# Designing a minibinder against a translation elongation factor-like protein

The target is the translation elongation factor-like protein from a Marinimicrobia bacterium.

Target sequence: MKEEEIGYVSNFMGNISVVIIEMTSGTLETGDTVHFKGRTTDFSETVSSMQIDHESVDKVKKNDSLGLKVKNKVRKRDKVYKVVD

Starting binder sequence: DEEEDEEEEIEKLVKKLKKKKKKISKKDLDILMFFLGFVAEEPNPSEKNLELALDAARELLEVFKDDDDKEIAIYIQKLEKILKKLEKKMKQ

Predicted starting complex, target first:
Amino acid sequence: MKEEEIGYVSNFMGNISVVIIEMTSGTLETGDTVHFKGRTTDFSETVSSMQIDHESVDKVKKNDSLGLKVKNKVRKRDKVYKVVD
Amino acid sequence: DEEEDEEEEIEKLVKKLKKKKKKISKKDLDILMFFLGFVAEEPNPSEKNLELALDAARELLEVFKDDDDKEIAIYIQKLEKILKKLEKKMKQ
């Protein structure tokens, strides 16, 4: 199983279970699997709901700042990987 | 522990917005805008989140009403679109 580092967590909003991710590399699409990794964080989720500029999108790329609906808590500065293969 | 209760973070921002009336930091604005965007797209938002989102959107529009900065104009357009969606959900 291969993973590509695509960004990092800049914020997490518990009211609505949304993580804010800063994209530093690559792309991400609805249906992809992301892996959150940090000191206390290690889990994967399927991408379901993404927003850029506070509107729904299906694909994001390098330098985007996106909101992503998630099922588990993350912490600021956790690394974000996209599962490839 | 440096992390605060996430449910209260948005409520604190809205209370701060109402109290100050005039100025919101770029960071706080971005947080509120993501909150509003996701609540507006949620099929069945909680009543608490929906009311909080309506309150926040209306307060932000009031804060921005006399600002003609082009970056603020972009936020006003987004807020008006979001508010229409939220009001439609309230009628449900």

Nobody has measured binding here: every structure and outcome below is a computer prediction.

## The binder's first helix and its flanks

Are the binder changes Glu3Gln and Tyr75Phe likely to reinforce the interaction? No, predicted binding is about the same, so the starting design remains the reference, the design each mutant must beat. Gln3 only grazes the target's Lys73 and Arg75, while Phe75 gives up a faint touch on the target's His54. A salt bridge from binder Glu6 to target Lys73 is among the contacts lost elsewhere, at no evident net cost.

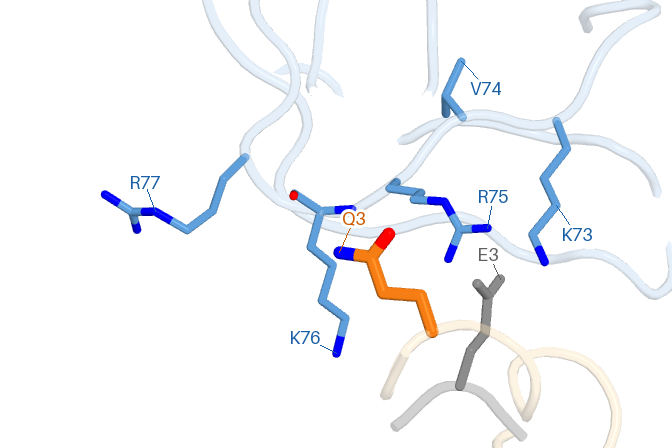
Glu3Gln near target Lys73 and Arg75, with the old side chain in gray, the new one in orange and target residues in blue. Here and below, any dashes link polar atoms that lie close in one sampled model; a bond that most other predictions lack is treated as absent in the text.

Could Glu4Val, Glu6Pro and Glu7Asp weaken the interaction? Unlikely; it is predicted to stay similar, and the reference stands. Pro6 still rests on the target's Phe12 and trades the salt bridge for a hydrogen bond between its backbone and that of target Gly14, perhaps an even exchange. Asp7 keeps a hydrogen bond to target Asn15, and position 4 makes no lasting contact.

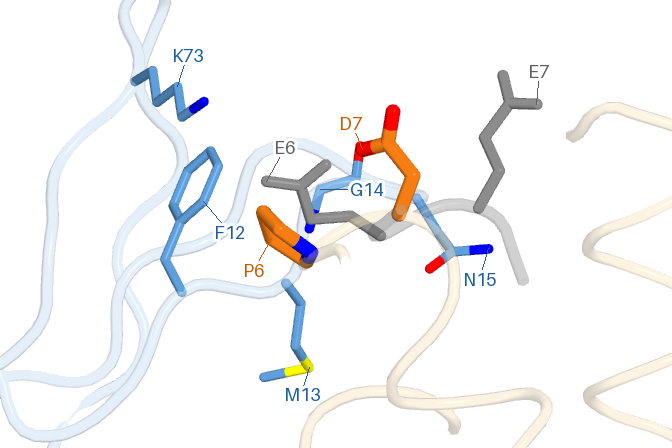
Glu6Pro and Glu7Asp beside the target's Phe12, Gly14, Asn15 and Lys73.

## The second helix and the target's strands

Could Glu6Thr, Ile31Leu and Phe38Arg boost binding? No, predicted binding falls sharply, and the mutant cannot be placed reliably on the target. In the reference, binder Phe38 lies against the target's Ile16, Val18, Ser49, Gln51, Gly67 and Leu68. Burying a charged arginine on this largely nonpolar patch is a plausible cause, though the other two changes may contribute.

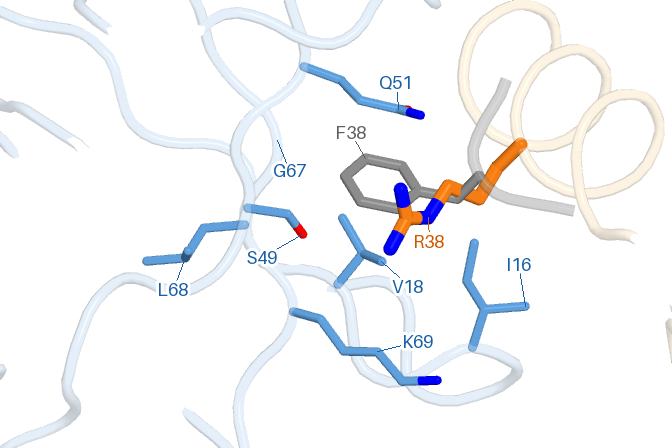
Phe38Arg among the target's Ile16, Val18, Gln51, Gly67 and Leu68.

Is the interaction likely to be reinforced by Glu7Asp, Ile10Val and Phe35Tyr? Yes, it is predicted to strengthen, and this mutant becomes the reference. Asp7 hydrogen-bonds to the backbone of target Asn15, the smaller Val10 eases away from that residue, and Tyr35 leans on target Ile16 as phenylalanine did. Binder Glu9 and Asn49 gain hydrogen bonds to target Asn11 and Asn15, respectively. A better polar fit around this loop may explain the gain, but no single change can claim it.

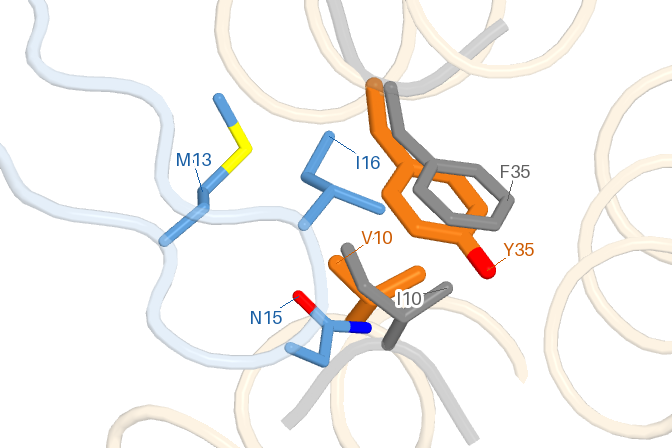
Phe35Tyr and Ile10Val next to the target's Met13, Asn15 and Ile16.

Could Val10Asp, Phe34Leu and Lys78Arg weaken the interaction? Yes, the predicted loss is large. Binder Phe34 covers the target's Ile20, Gln51, His54, Leu66 and Gly67, whereas leucine reaches only the first two. Asp10 presses a negative charge against target Met13 and Asn15, and Arg78 moves its hydrogen bond from the backbone of target Asp53 to that of His54. Both the missing ring and the charge beside methionine could be costly.

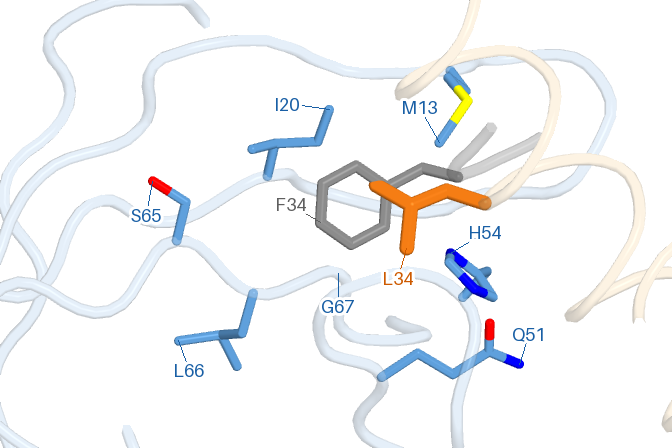
Phe34Leu facing the target's Ile20, Gln51, His54, Leu66 and Gly67.

Could Phe34Ser, Gly37Asn and Phe38Val tighten the binder's hold? No, computed binding is far worse, with no dependable arrangement of the two proteins. Both rings that covered the target's strands give way to small side chains. Gly37, whose backbone hydrogen-bonds to target Gln51, acquires a side chain where space may be tight. Lost nonpolar surface seems a likely explanation, although the three effects cannot be separated.

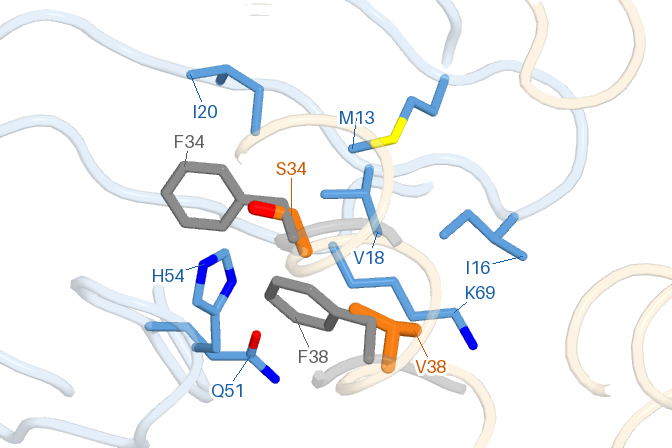
Phe38Val and Phe34Ser with the target's Val18, Ile20, Gln51 and His54.

Are Phe34Tyr and Glu41Tyr likely to reinforce the interaction? No, they are predicted to undermine it badly. Tyr34 retains most of the old ring's neighbours, exchanging target Leu66 for Met13, while Tyr41 loses a light touch on target Gln51 and Ser56. Binder Glu6, Glu9 and Gly37 also lose polar links to the target, which suggests that the larger side chains disturb how the whole binder sits.

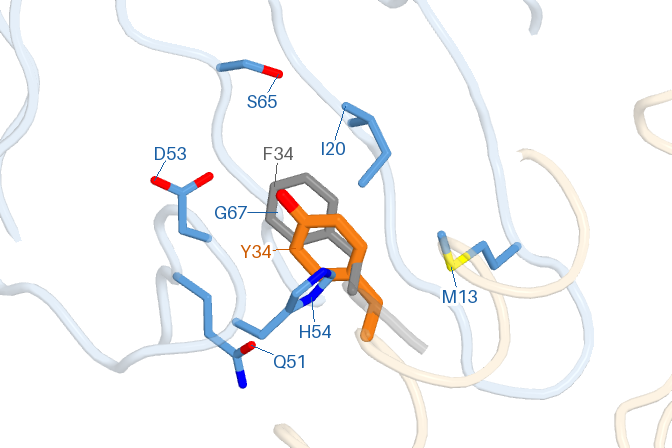
Phe34Tyr near the target's Met13, Ile20, Gln51, His54 and Gly67.

Could Glu9Leu and Asp30Lys weaken the interaction? Unlikely; they are expected to strengthen it, and both enter the reference. Asp30 only brushed the target's His54, but the longer, positive Lys30 forms a salt bridge with target Glu22 and a hydrogen bond to target Ser65. Leu9 gives up the hydrogen bond to target Asn11 and skims that residue, Phe12 and Met13. The new charge pair is an attractive explanation, though it is not tested alone.

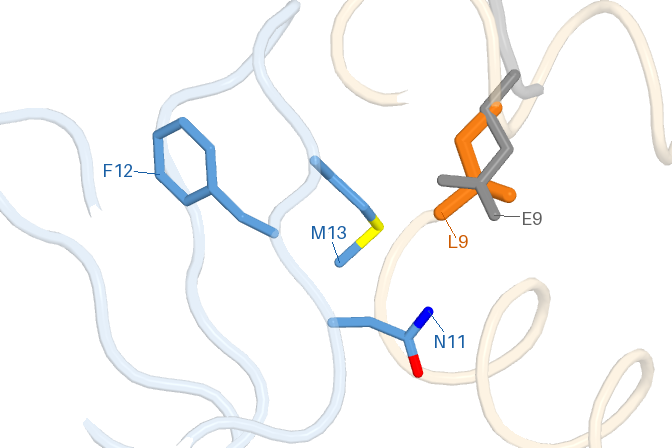
Glu9Leu alongside the target's Asn11, Phe12 and Met13.

Could Val10Phe and Phe38Met boost affinity? No, predicted affinity drops steeply, and no trustworthy complex emerges. Methionine is nonpolar, but its flexible chain may be a poor substitute for a flat ring over the target's Val18, Gln51, Gly67 and Leu68. Alternatively, Phe10 may be too bulky for the spot where valine meets target Met13.

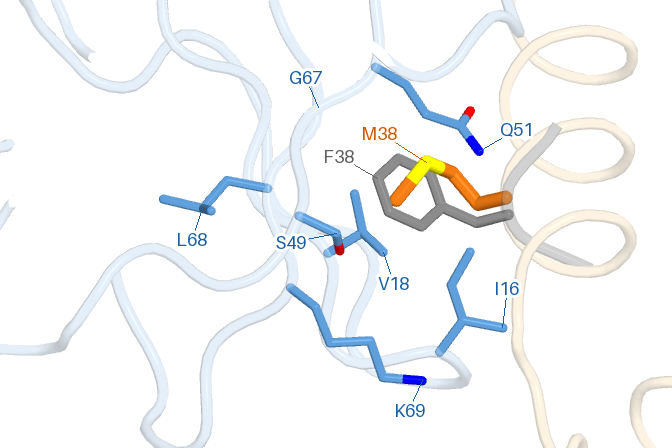
Phe38Met with the target's Val18, Gln51, Gly67 and Leu68.

Is the interaction likely to be reinforced by Phe38Ile and Leu52Phe? No, it is modelled as far weaker, again without a reliable placement. Branched isoleucine probably cannot lie across target Gly67 as a ring does, while Phe52 adds bulk where leucine hardly reached target Asn15. Replacing binder Phe38 is a recurring feature of large losses, although always in company with other changes.

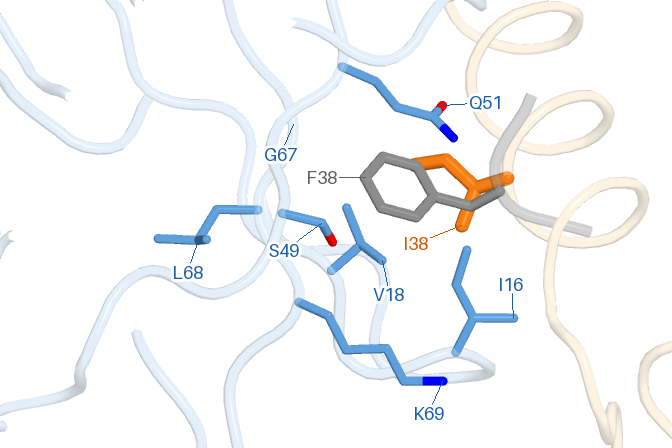
Phe38Ile beside the target's Val18, Gln51, Gly67 and Leu68.

## The binder's N-terminus and the middle of the interface

Could Glu6Trp and Ile82Thr weaken the interaction? Unlikely; predicted binding stays similar, and neither is kept. Trp6 loses the salt bridge to target Lys73 but spreads over the target's Asn11, Phe12, Arg75 and Lys76 and hydrogen-bonds to the backbone of its Val74. Thr82 stays against target His54 and adds a hydrogen bond to it. More contacts do not automatically make a better design.

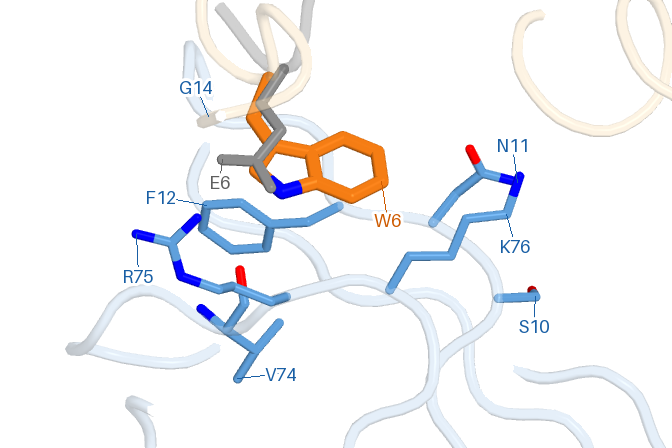
Glu6Trp amid the target's Asn11, Phe12, Val74, Arg75 and Lys76.

Could Glu2Ser and Phe34Tyr boost binding? No, they are predicted to reduce it. Position 2 has no stable partner before or after. Tyr34 stays on the target's Ile20, Leu66 and Gly67, reaches its Gln51 and Ile52, and swaps packing against its Ser65 for a hydrogen bond to that residue's backbone. Since only the tyrosine sits in the interface, it is the likelier cause.

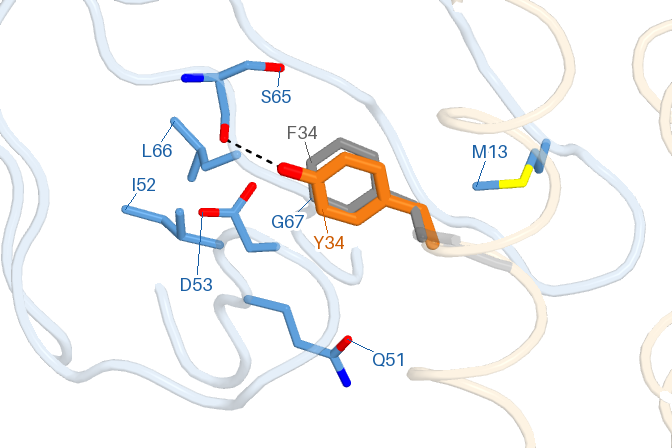
Phe34Tyr with the target's Gln51, Ile52, Ser65, Leu66 and Gly67.

Is Glu2Asp likely to reinforce the interaction? No, the prediction leaves it much as it is, and the reference stays. The side chain shortens, keeps its charge and still finds no lasting partner. Binder Ile31 settles against target Met13 without a noticeable benefit.

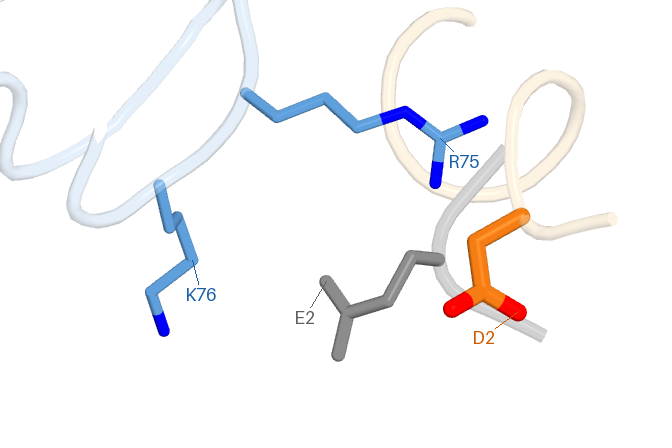
Glu2Asp shown with the target's Arg75 and Lys76.

Could Asp1Ser weaken the interaction? Unlikely; it is predicted to strengthen it, and Ser1 joins the reference. The change removes a negative charge from a very acidic tail, but neither residue holds on to the target. Binder Ile31 gains contact with target Met13, as it did without benefit in the previous mutant, so the contacts do not explain this result.

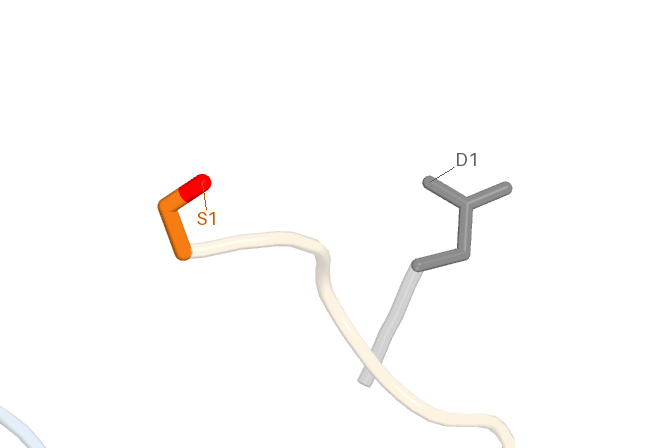
Asp1Ser, with the old binder overlaid on the new pose and no target residue near enough to draw.

Could Glu6Val and Glu41Asp boost binding? No, computed binding stays level, so neither is carried forward. Val6 loses a salt bridge, now with target Arg75, but keeps the contact with target Phe12 and the backbone hydrogen bond to target Gly14. Asp41 gains hydrogen bonds to the target's Gln51 and Ser56. These effects may cancel, or each may be worth little where water competes for polar groups.

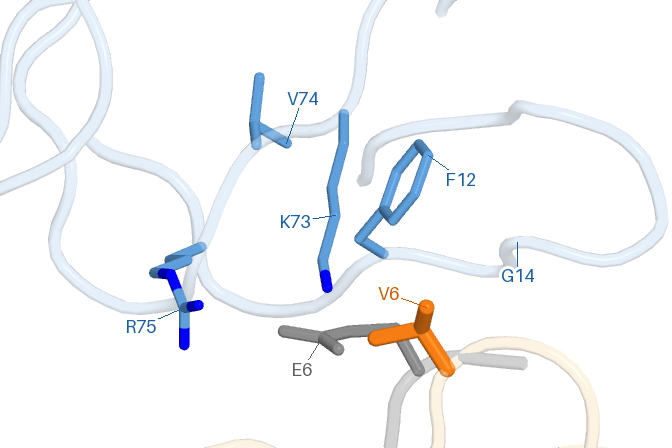
Glu6Val near the target's Phe12, Gly14 and Arg75.

Is the interaction likely to be reinforced by Glu2Asn? No, it is expected to remain about the same, and the reference holds. Asn2 is as uninvolved as the glutamate was. Elsewhere, binder Ile82 gains contact with target His54 while binder Glu3 loses a salt bridge to target Arg75.

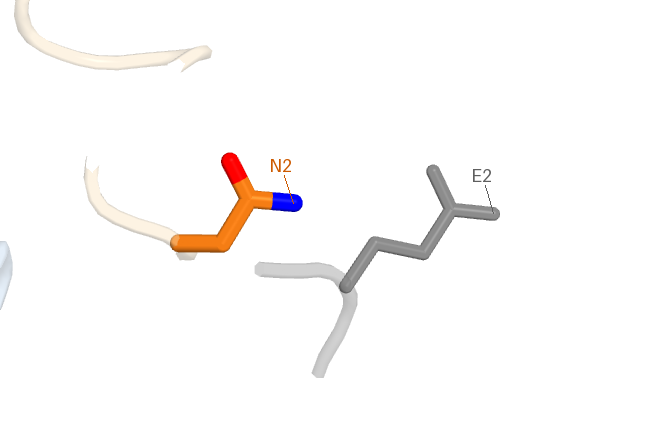
Glu2Asn, with the old binder superimposed on the new pose and no target residue within drawing range.

Could Phe34Tyr alone weaken the interaction? Yes, predicted binding is weaker, and this time the cause is isolated. Tyr34 again hydrogen-bonds to the backbone of target Ser65 and reaches target Gln51 and Ile52. A hydroxyl must shed water and find room when it is buried, and beside the target's Ile20 and Leu66 the new bond apparently does not repay that cost.

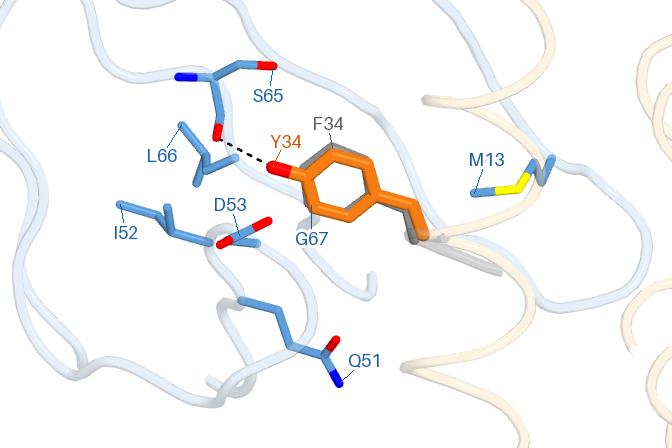
Phe34Tyr among the target's Gln51, Ile52, Ser65 and Leu66.

## Around the target's Gly14 and Asn15 loop

Could Glu41Gln and Asn49Gln boost binding? No, they are predicted to reduce it. Gln41 gains hydrogen bonds to target Gln51 and Ser56, as aspartate did in a level mutant. Gln49 keeps its contacts with target Ile16 and the Asn15 backbone but loses asparagine's additional hydrogen bond to Asn15, while binder Tyr35 picks one up. The longer amide may fit this loop less well, though the pair leaves that uncertain.

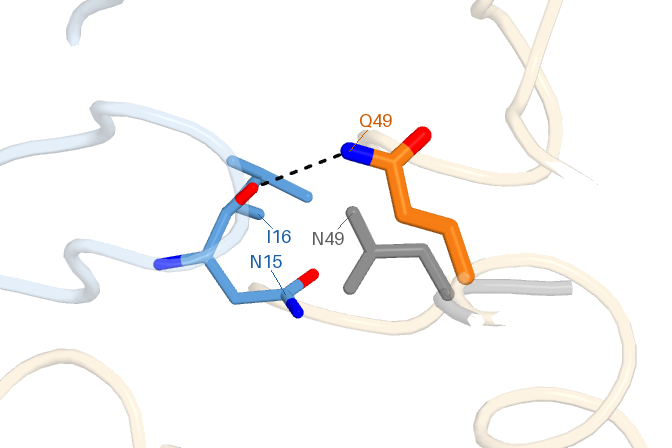
Asn49Gln next to the target's Asn15 and Ile16.

Are Glu4Val and Glu6Pro likely to reinforce the interaction? Yes, it is predicted to be stronger, and both are kept. Val4 has no steady partner. Pro6 loses the salt bridge to target Arg75 while preserving the contacts with target Phe12 and Gly14, so contacts alone do not explain the gain. Proline may steady the start of the first helix, but the same pair made no clear difference alongside Glu7Asp in the starting design, so any such benefit seems to depend on the surrounding sequence.

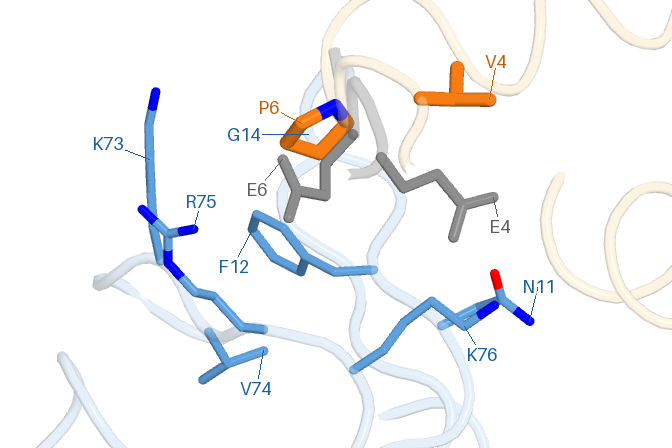
Glu6Pro and Glu4Val with the target's Phe12, Gly14, Lys73 and Arg75.

## The whole interface

That mutant is the best design overall, with predicted binding far better than at the start and a confidently modelled interface. It carries Asp1Ser, Glu4Val, Glu6Pro, Glu7Asp, Glu9Leu, Ile10Val, Asp30Lys and Phe35Tyr.

Final binder sequence: SEEVDPDELVEKLVKKLKKKKKKISKKDLKILMFYLGFVAEEPNPSEKNLELALDAARELLEVFKDDDDKEIAIYIQKLEKILKKLEKKMKQ

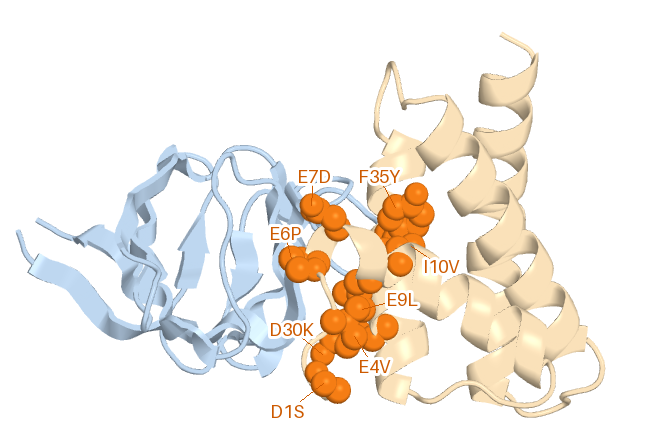
The final complex, with the target in pale blue, the binder in pale orange and side chains that differ from the start as orange spheres.

The predictions favor a binder whose second helix lays two phenylalanines on the target's strands: Phe34 over target Ile20, Ser65, Leu66 and Gly67, and Phe38 over target Val18, Gln51, Gly67 and Leu68. Between them, binder Gly37 offers its backbone to target Gln51. Nearby, they favor a long positive side chain at position 30, facing target Glu22, and a tyrosine at 35 against target Met13 and Ile16, although both arrived with other changes.

Along the target's Phe12 to Ile16 stretch, the favored binder has a compact nonpolar Val10, a short amide at Asn49 and a backbone hydrogen bond from position 6. That position tolerates varied side chains, with proline in the best design, and position 2 seems to matter little.

The predictions argue against tyrosine at 34, even when it adds a hydrogen bond. On the evidence of combined changes, they also discourage smaller residues at 34, non-aromatic residues at 38, an acidic or bulky side chain at 10 and a longer amide at 49.